Target, a GIY-YIG domain-containing protein from Blastococcus sp. DSM 46786: MRCVEVVGIDARLTFEVRHRISWNPRFRRYELSPELVAGPGVYRIVLWPNVFYVGEGKDLAARIRGHLRRKGSRTSPVRLALDRARAAGGDERDLGQVEVVSMTATADQLQPTADYELLEFVPVTRALLPDNVYTRLTIEGLALAVSVEMWPSGRCLNRLTRDGEGMRYLK

Starting design, a 69-residue minibinder: MREEAYFRLEILERFAERFGFEDGDDFRAVVREAREAIRNSGNEEENRAILRRVIRALIRFAARRRRRR

The site centres on the target's helical stretch from Val133 to Glu149, flanked by residues such as Ile9, Ala11 and Leu160. The binder meets it with its first and third helices. However plausible, the structures and binding effects here are computed, not measured. Each step changes the current lead, initially the starting design.

Step 1. Is the Glu10Leu, Arg48Asn, Leu58Phe variant a poorer binder than the current lead?

Prediction: Yes, far poorer. Beforehand, Glu10 touches the target's Ile9, Arg48 lies across its Val133, Tyr134 and Leu137, and Leu58 meets its Ala145. The variant cannot be placed reliably. Short, polar asparagine may cover that hydrophobic patch poorly, but any of the changes could be responsible.

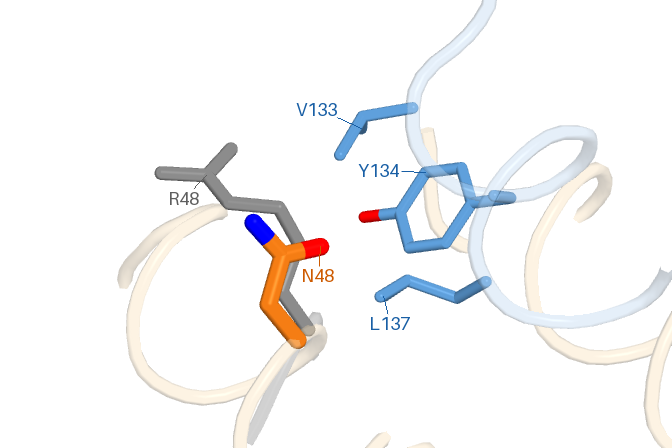
Arg48Asn beside target Val133, Tyr134 and Leu137, with the old side chain gray, the new one orange and the target's residues blue. Here and below, any dashes link polar atoms that lie close in one sampled model; the description keeps to bonds found in a majority of the models.

Step 2. Does Phe15Tyr disrupt association with the target?

Prediction: No, association is about the same, and the lead stands. This first-helix ring keeps its contact with target Leu142 and trades Ala11 for Val146, suggesting that an added hydroxyl fits but offers little.

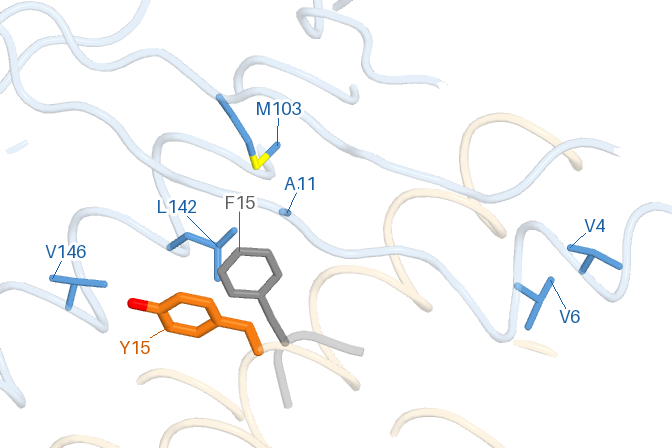
Phe15Tyr with target Ala11, Leu142 and Val146.

Step 3. Where does Arg67Ser stand relative to the current lead in binding?

Prediction: About level, so it is not kept. Neither side chain, late in the third helix, touches the target consistently, which probably explains the tolerance.

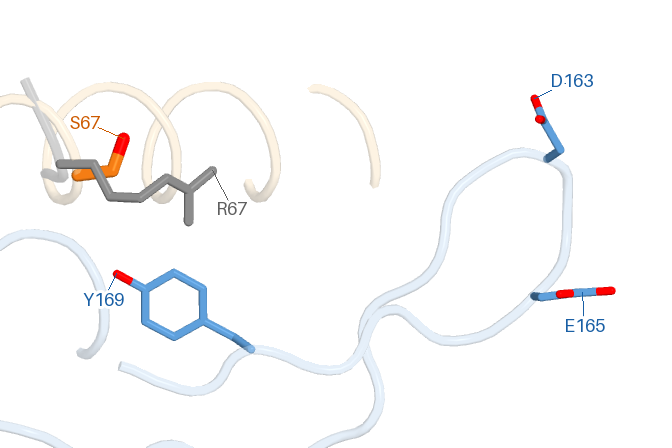
Arg67Ser with target Asp163, Glu165 and Tyr169.

Step 4. Do Arg8Tyr, Arg64Phe and Arg65Lys together strengthen or weaken the complex?

Prediction: Neither, and the lead stays. Tyr8 preserves arginine's packing on target Tyr134 and Thr138 and its hydrogen bond to Thr135, without placing a positive charge near target Arg126. Lys65 maintains the salt bridge to target Glu149, and position 64 makes no lasting contact. Packing lost at binder Asn47, Leu51 and Ile59 may offset any benefit.

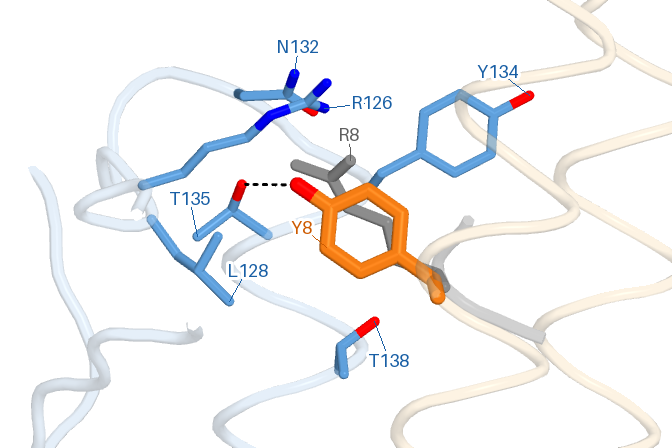
Arg8Tyr with target Arg126, Tyr134, Thr135 and Thr138.

Step 5. Is the Arg18Met, Leu51Gln, Arg66Phe variant a poorer binder?

Prediction: Yes, much poorer, with no dependable bound arrangement. Arg18 has no steady partner in the lead, but Leu51 rests on target Tyr134 and Leu137, and Arg66 hydrogen-bonds to the backbone of target Pro152. Glutamine brings polarity to a greasy contact and phenylalanine's ring cannot donate that bond; either might hurt.

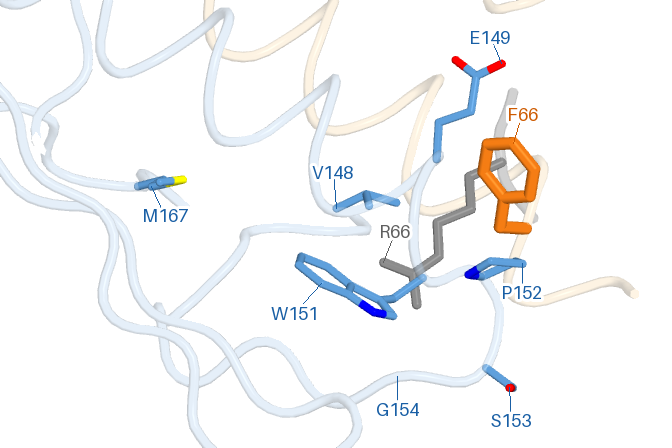
Arg66Phe with target Val148, Pro152 and Gly154.

Step 6. Does Leu12Trp disrupt association?

Prediction: Yes, association suffers. Leu12, in the first helix, sits against target Thr138 and Leu142. With tryptophan the binder's placement becomes uncertain, plausibly because the large ring lacks room between the helices.

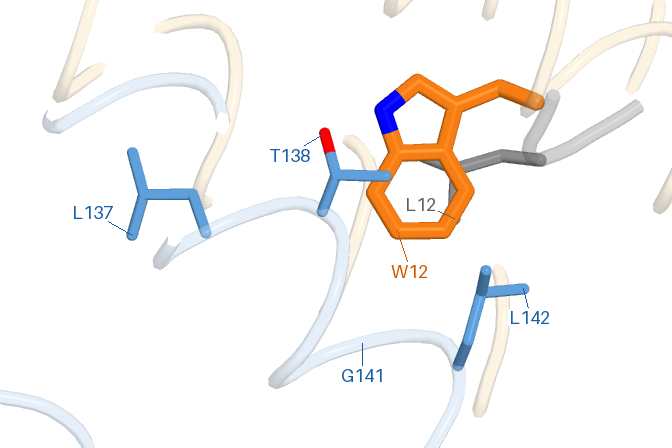
Leu12Trp with target Thr138, Gly141 and Leu142.

Step 7. Where does Glu44Asp stand against the current lead?

Prediction: Ahead, and it becomes the lead. Both acids, early in the third helix, pack against and hydrogen-bond to target Tyr134. The shorter one may be easier to hold in place, but the contacts do not explain the gain.

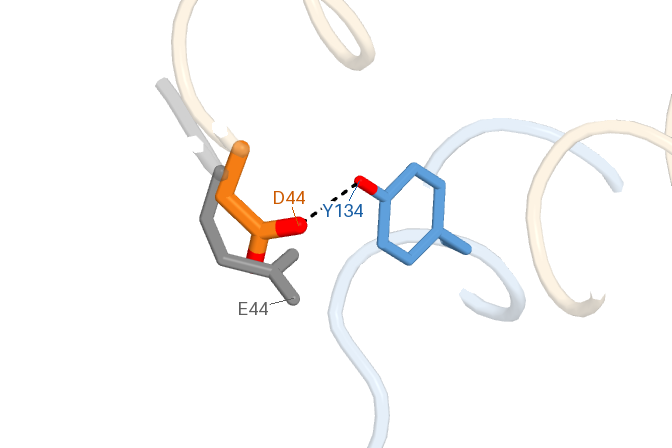
Glu44Asp beside target Tyr134.

Step 8. Do Arg52Gln, Arg66Tyr and Arg69Lys strengthen or weaken the complex?

Prediction: They weaken it greatly, leaving no trustworthy placement. In the lead, Arg52 leans on target Leu137, Arg66 hydrogen-bonds to the target backbone at Gly154, and Arg69 pairs with target Glu149. Another aromatic at 66 accompanies a large loss, which casts suspicion on it without isolating it.

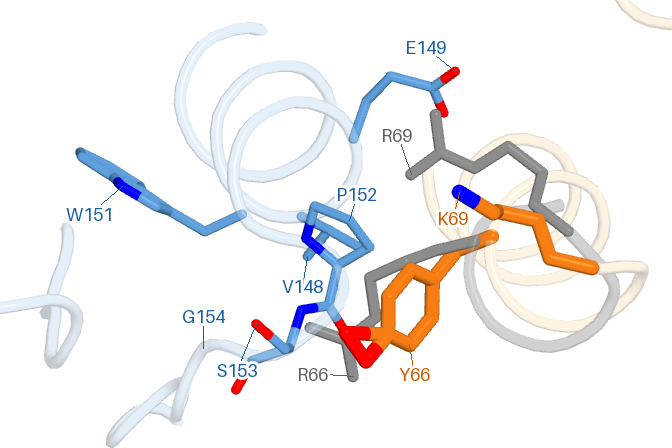
Arg66Tyr and Arg69Lys with target Val148, Glu149, Pro152 and Gly154.

Step 9. Is the Arg14Met variant a poorer binder?

Prediction: Yes, poorer. This first-helix side chain moves from target Ile9 to Ala11. Farther away, binder Ile59 leaves target Leu160 and Arg66 loses its hydrogen bond, so the binder may settle differently overall.

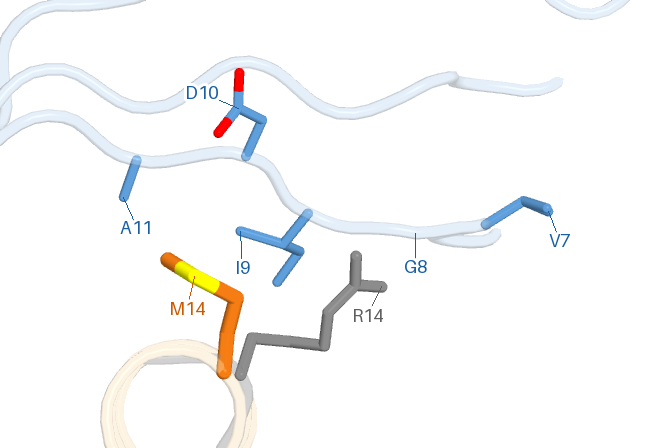
Arg14Met with target Ile9, Asp10 and Ala11.

Step 10. Does Ala62Val disrupt association?

Prediction: No, it promotes association, and joins Asp44 in the lead. In the third helix, alanine touches target Ala145, whereas valine reaches Glu149. A little more hydrophobic bulk seems to fill space here, despite the loss of Arg66's hydrogen bond.

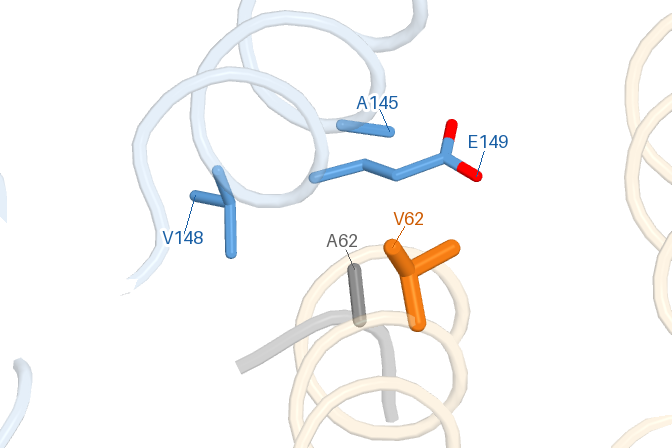
Ala62Val with target Ala145, Val148 and Glu149.

Step 11. Where does the Met1Ile, Arg48Ala, Ile55Leu variant stand?

Prediction: Far behind. Position 1 only grazes the target either way, and Leu55 keeps isoleucine's contacts with target Leu137 and Gly141 while adding Thr138. Ala48, however, hardly reaches the target's Tyr134 and Leu137, which arginine's long chain covers. That lost cover is a likely, though unproven, cause.

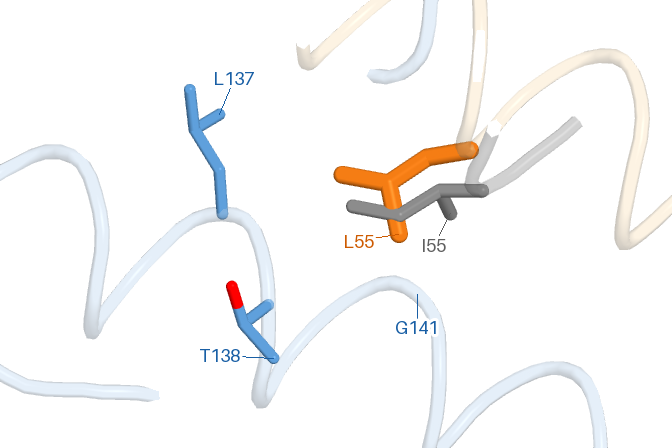
Ile55Leu with target Leu137, Thr138 and Gly141.

Step 12. Do Arg8Gln, Arg56Ser and Ala63Met strengthen or weaken the complex?

Prediction: They weaken it. Gln8 removes the like charge near target Arg126 and adds a hydrogen bond to target Thr138, while positions 56 and 63 skim the target before and after. Binder Ala5 slips off target Tyr134, but no clear culprit emerges.

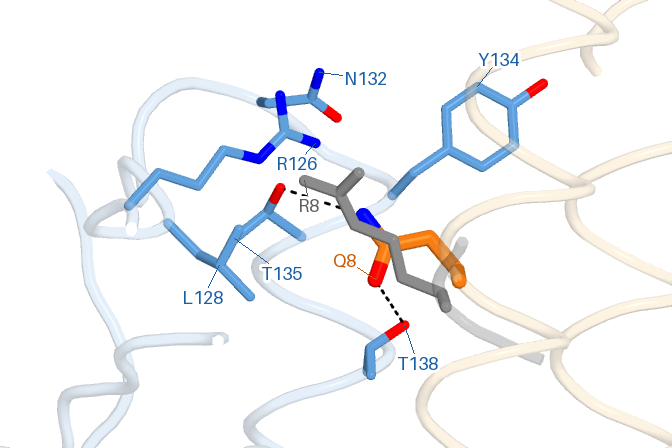
Arg8Gln with target Arg126, Tyr134, Thr135 and Thr138.

Step 13. Is the Val62Tyr variant a poorer binder?

Prediction: Yes, by a wide margin. Tyrosine contacts target Ala145 instead of Glu149, while binder Leu58 loses Ala145 and Phe7 loses target Leu128. The space that suits valine better than alanine appears too tight for this ring.

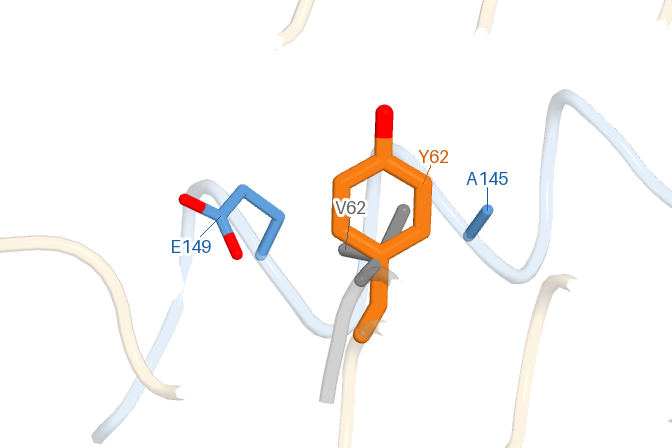
Val62Tyr with target Ala145 and Glu149.

Step 14. Do Arg8Leu, Glu10Gln and Arg18Lys disrupt association?

Prediction: Yes, association is impaired. Leu8 retains packing on target Tyr134 and Thr138 but cannot hydrogen-bond to Thr135 as arginine does. Gln10 still touches target Ile9, and Lys18 gives up arginine's faint contact with target Asp10 and Ala11. Their separate effects are unknown.

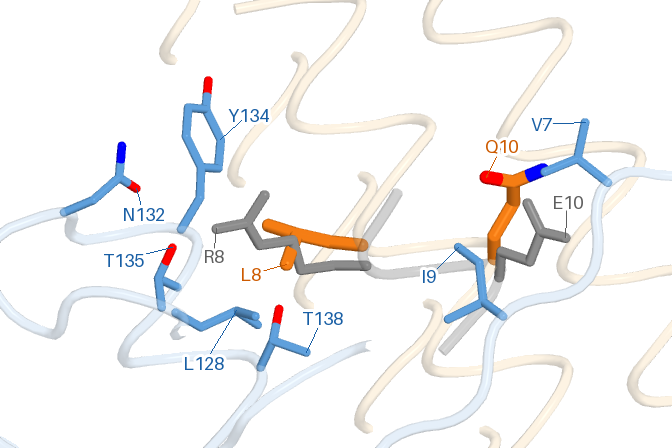
Arg8Leu and Glu10Gln with target Ile9, Tyr134, Thr135 and Thr138.

Step 15. Where does Arg69Met stand?

Prediction: Roughly level, and the lead is unchanged. By now the terminal arginine only brushes target Glu149, so methionine, with no stable contact, probably sacrifices little.

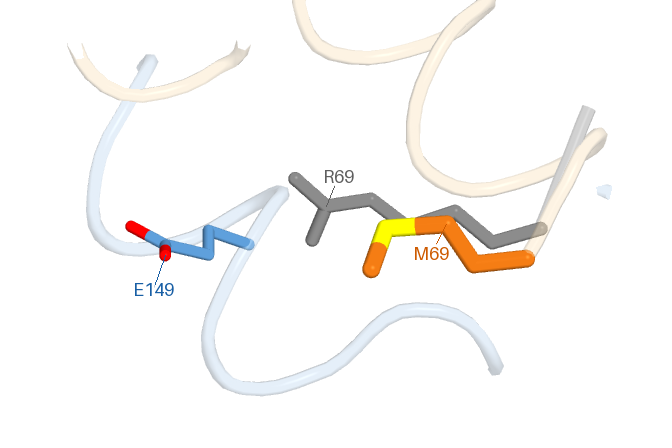
Arg69Met with target Glu149.

Step 16. Do Arg8Leu, Arg48Phe and Ala63Val strengthen or weaken the complex?

Prediction: They strengthen it, and all are kept. Leu8 packs on target Tyr134, Thr135 and Thr138, with no charge to repel Arg126. Phe48 replaces arginine on the target's Val133, Tyr134 and Leu137, an apt surface for a ring. Val63 reaches target Leu160, where alanine only grazes Val148. Better hydrophobic cover may outweigh the packing that binder Glu4 and Ala5 lose on Tyr134. No change earns the credit alone, and Arg8Leu also appears in the poorer variant of step 14.

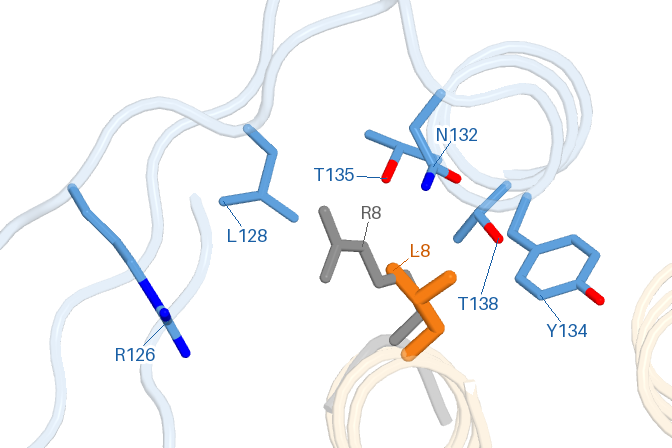
Arg8Leu with target Arg126, Tyr134, Thr135 and Thr138.

The best design overall carries Arg8Leu, Glu44Asp, Arg48Phe, Ala62Val and Ala63Val. It has a confidently modelled interface and is predicted to bind far better than the starting design.

Final sequence: MREEAYFLLEILERFAERFGFEDGDDFRAVVREAREAIRNSGNDEENFAILRRVIRALIRFVVRRRRRR

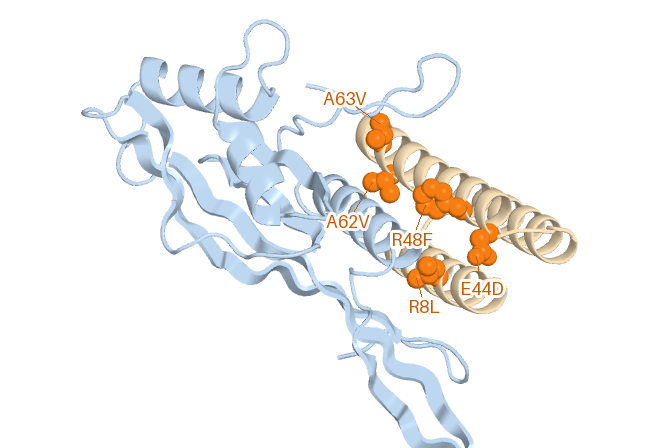
The final complex, with the target pale blue, the binder pale orange and side chains that differ from the start as orange spheres.

What does this target want from a binder? The predictions favor well-fitted hydrophobic cover along its helical stretch: leucine at binder position 12, phenylalanine or tyrosine at 15, and valine at 62, with Leu51, Ile55, Leu58 and Ile59 lining the third helix. Leu8, Phe48 and Val63 are favored as a set, while Phe7 and Ile11 cover the target's Ile9.

At the edges, they favor aspartate over glutamate at 44 and arginine over methionine at 14. The final model also pairs a positive charge at 65 with target Glu149, and Arg66 with the target's backbone. Positions 67 and 69 appear tolerant.

The predictions argue against tryptophan at 12 and tyrosine at 62. Less firmly, since other changes accompany them, they also discourage short side chains at 48, glutamine at 51 and aromatic rings at 66.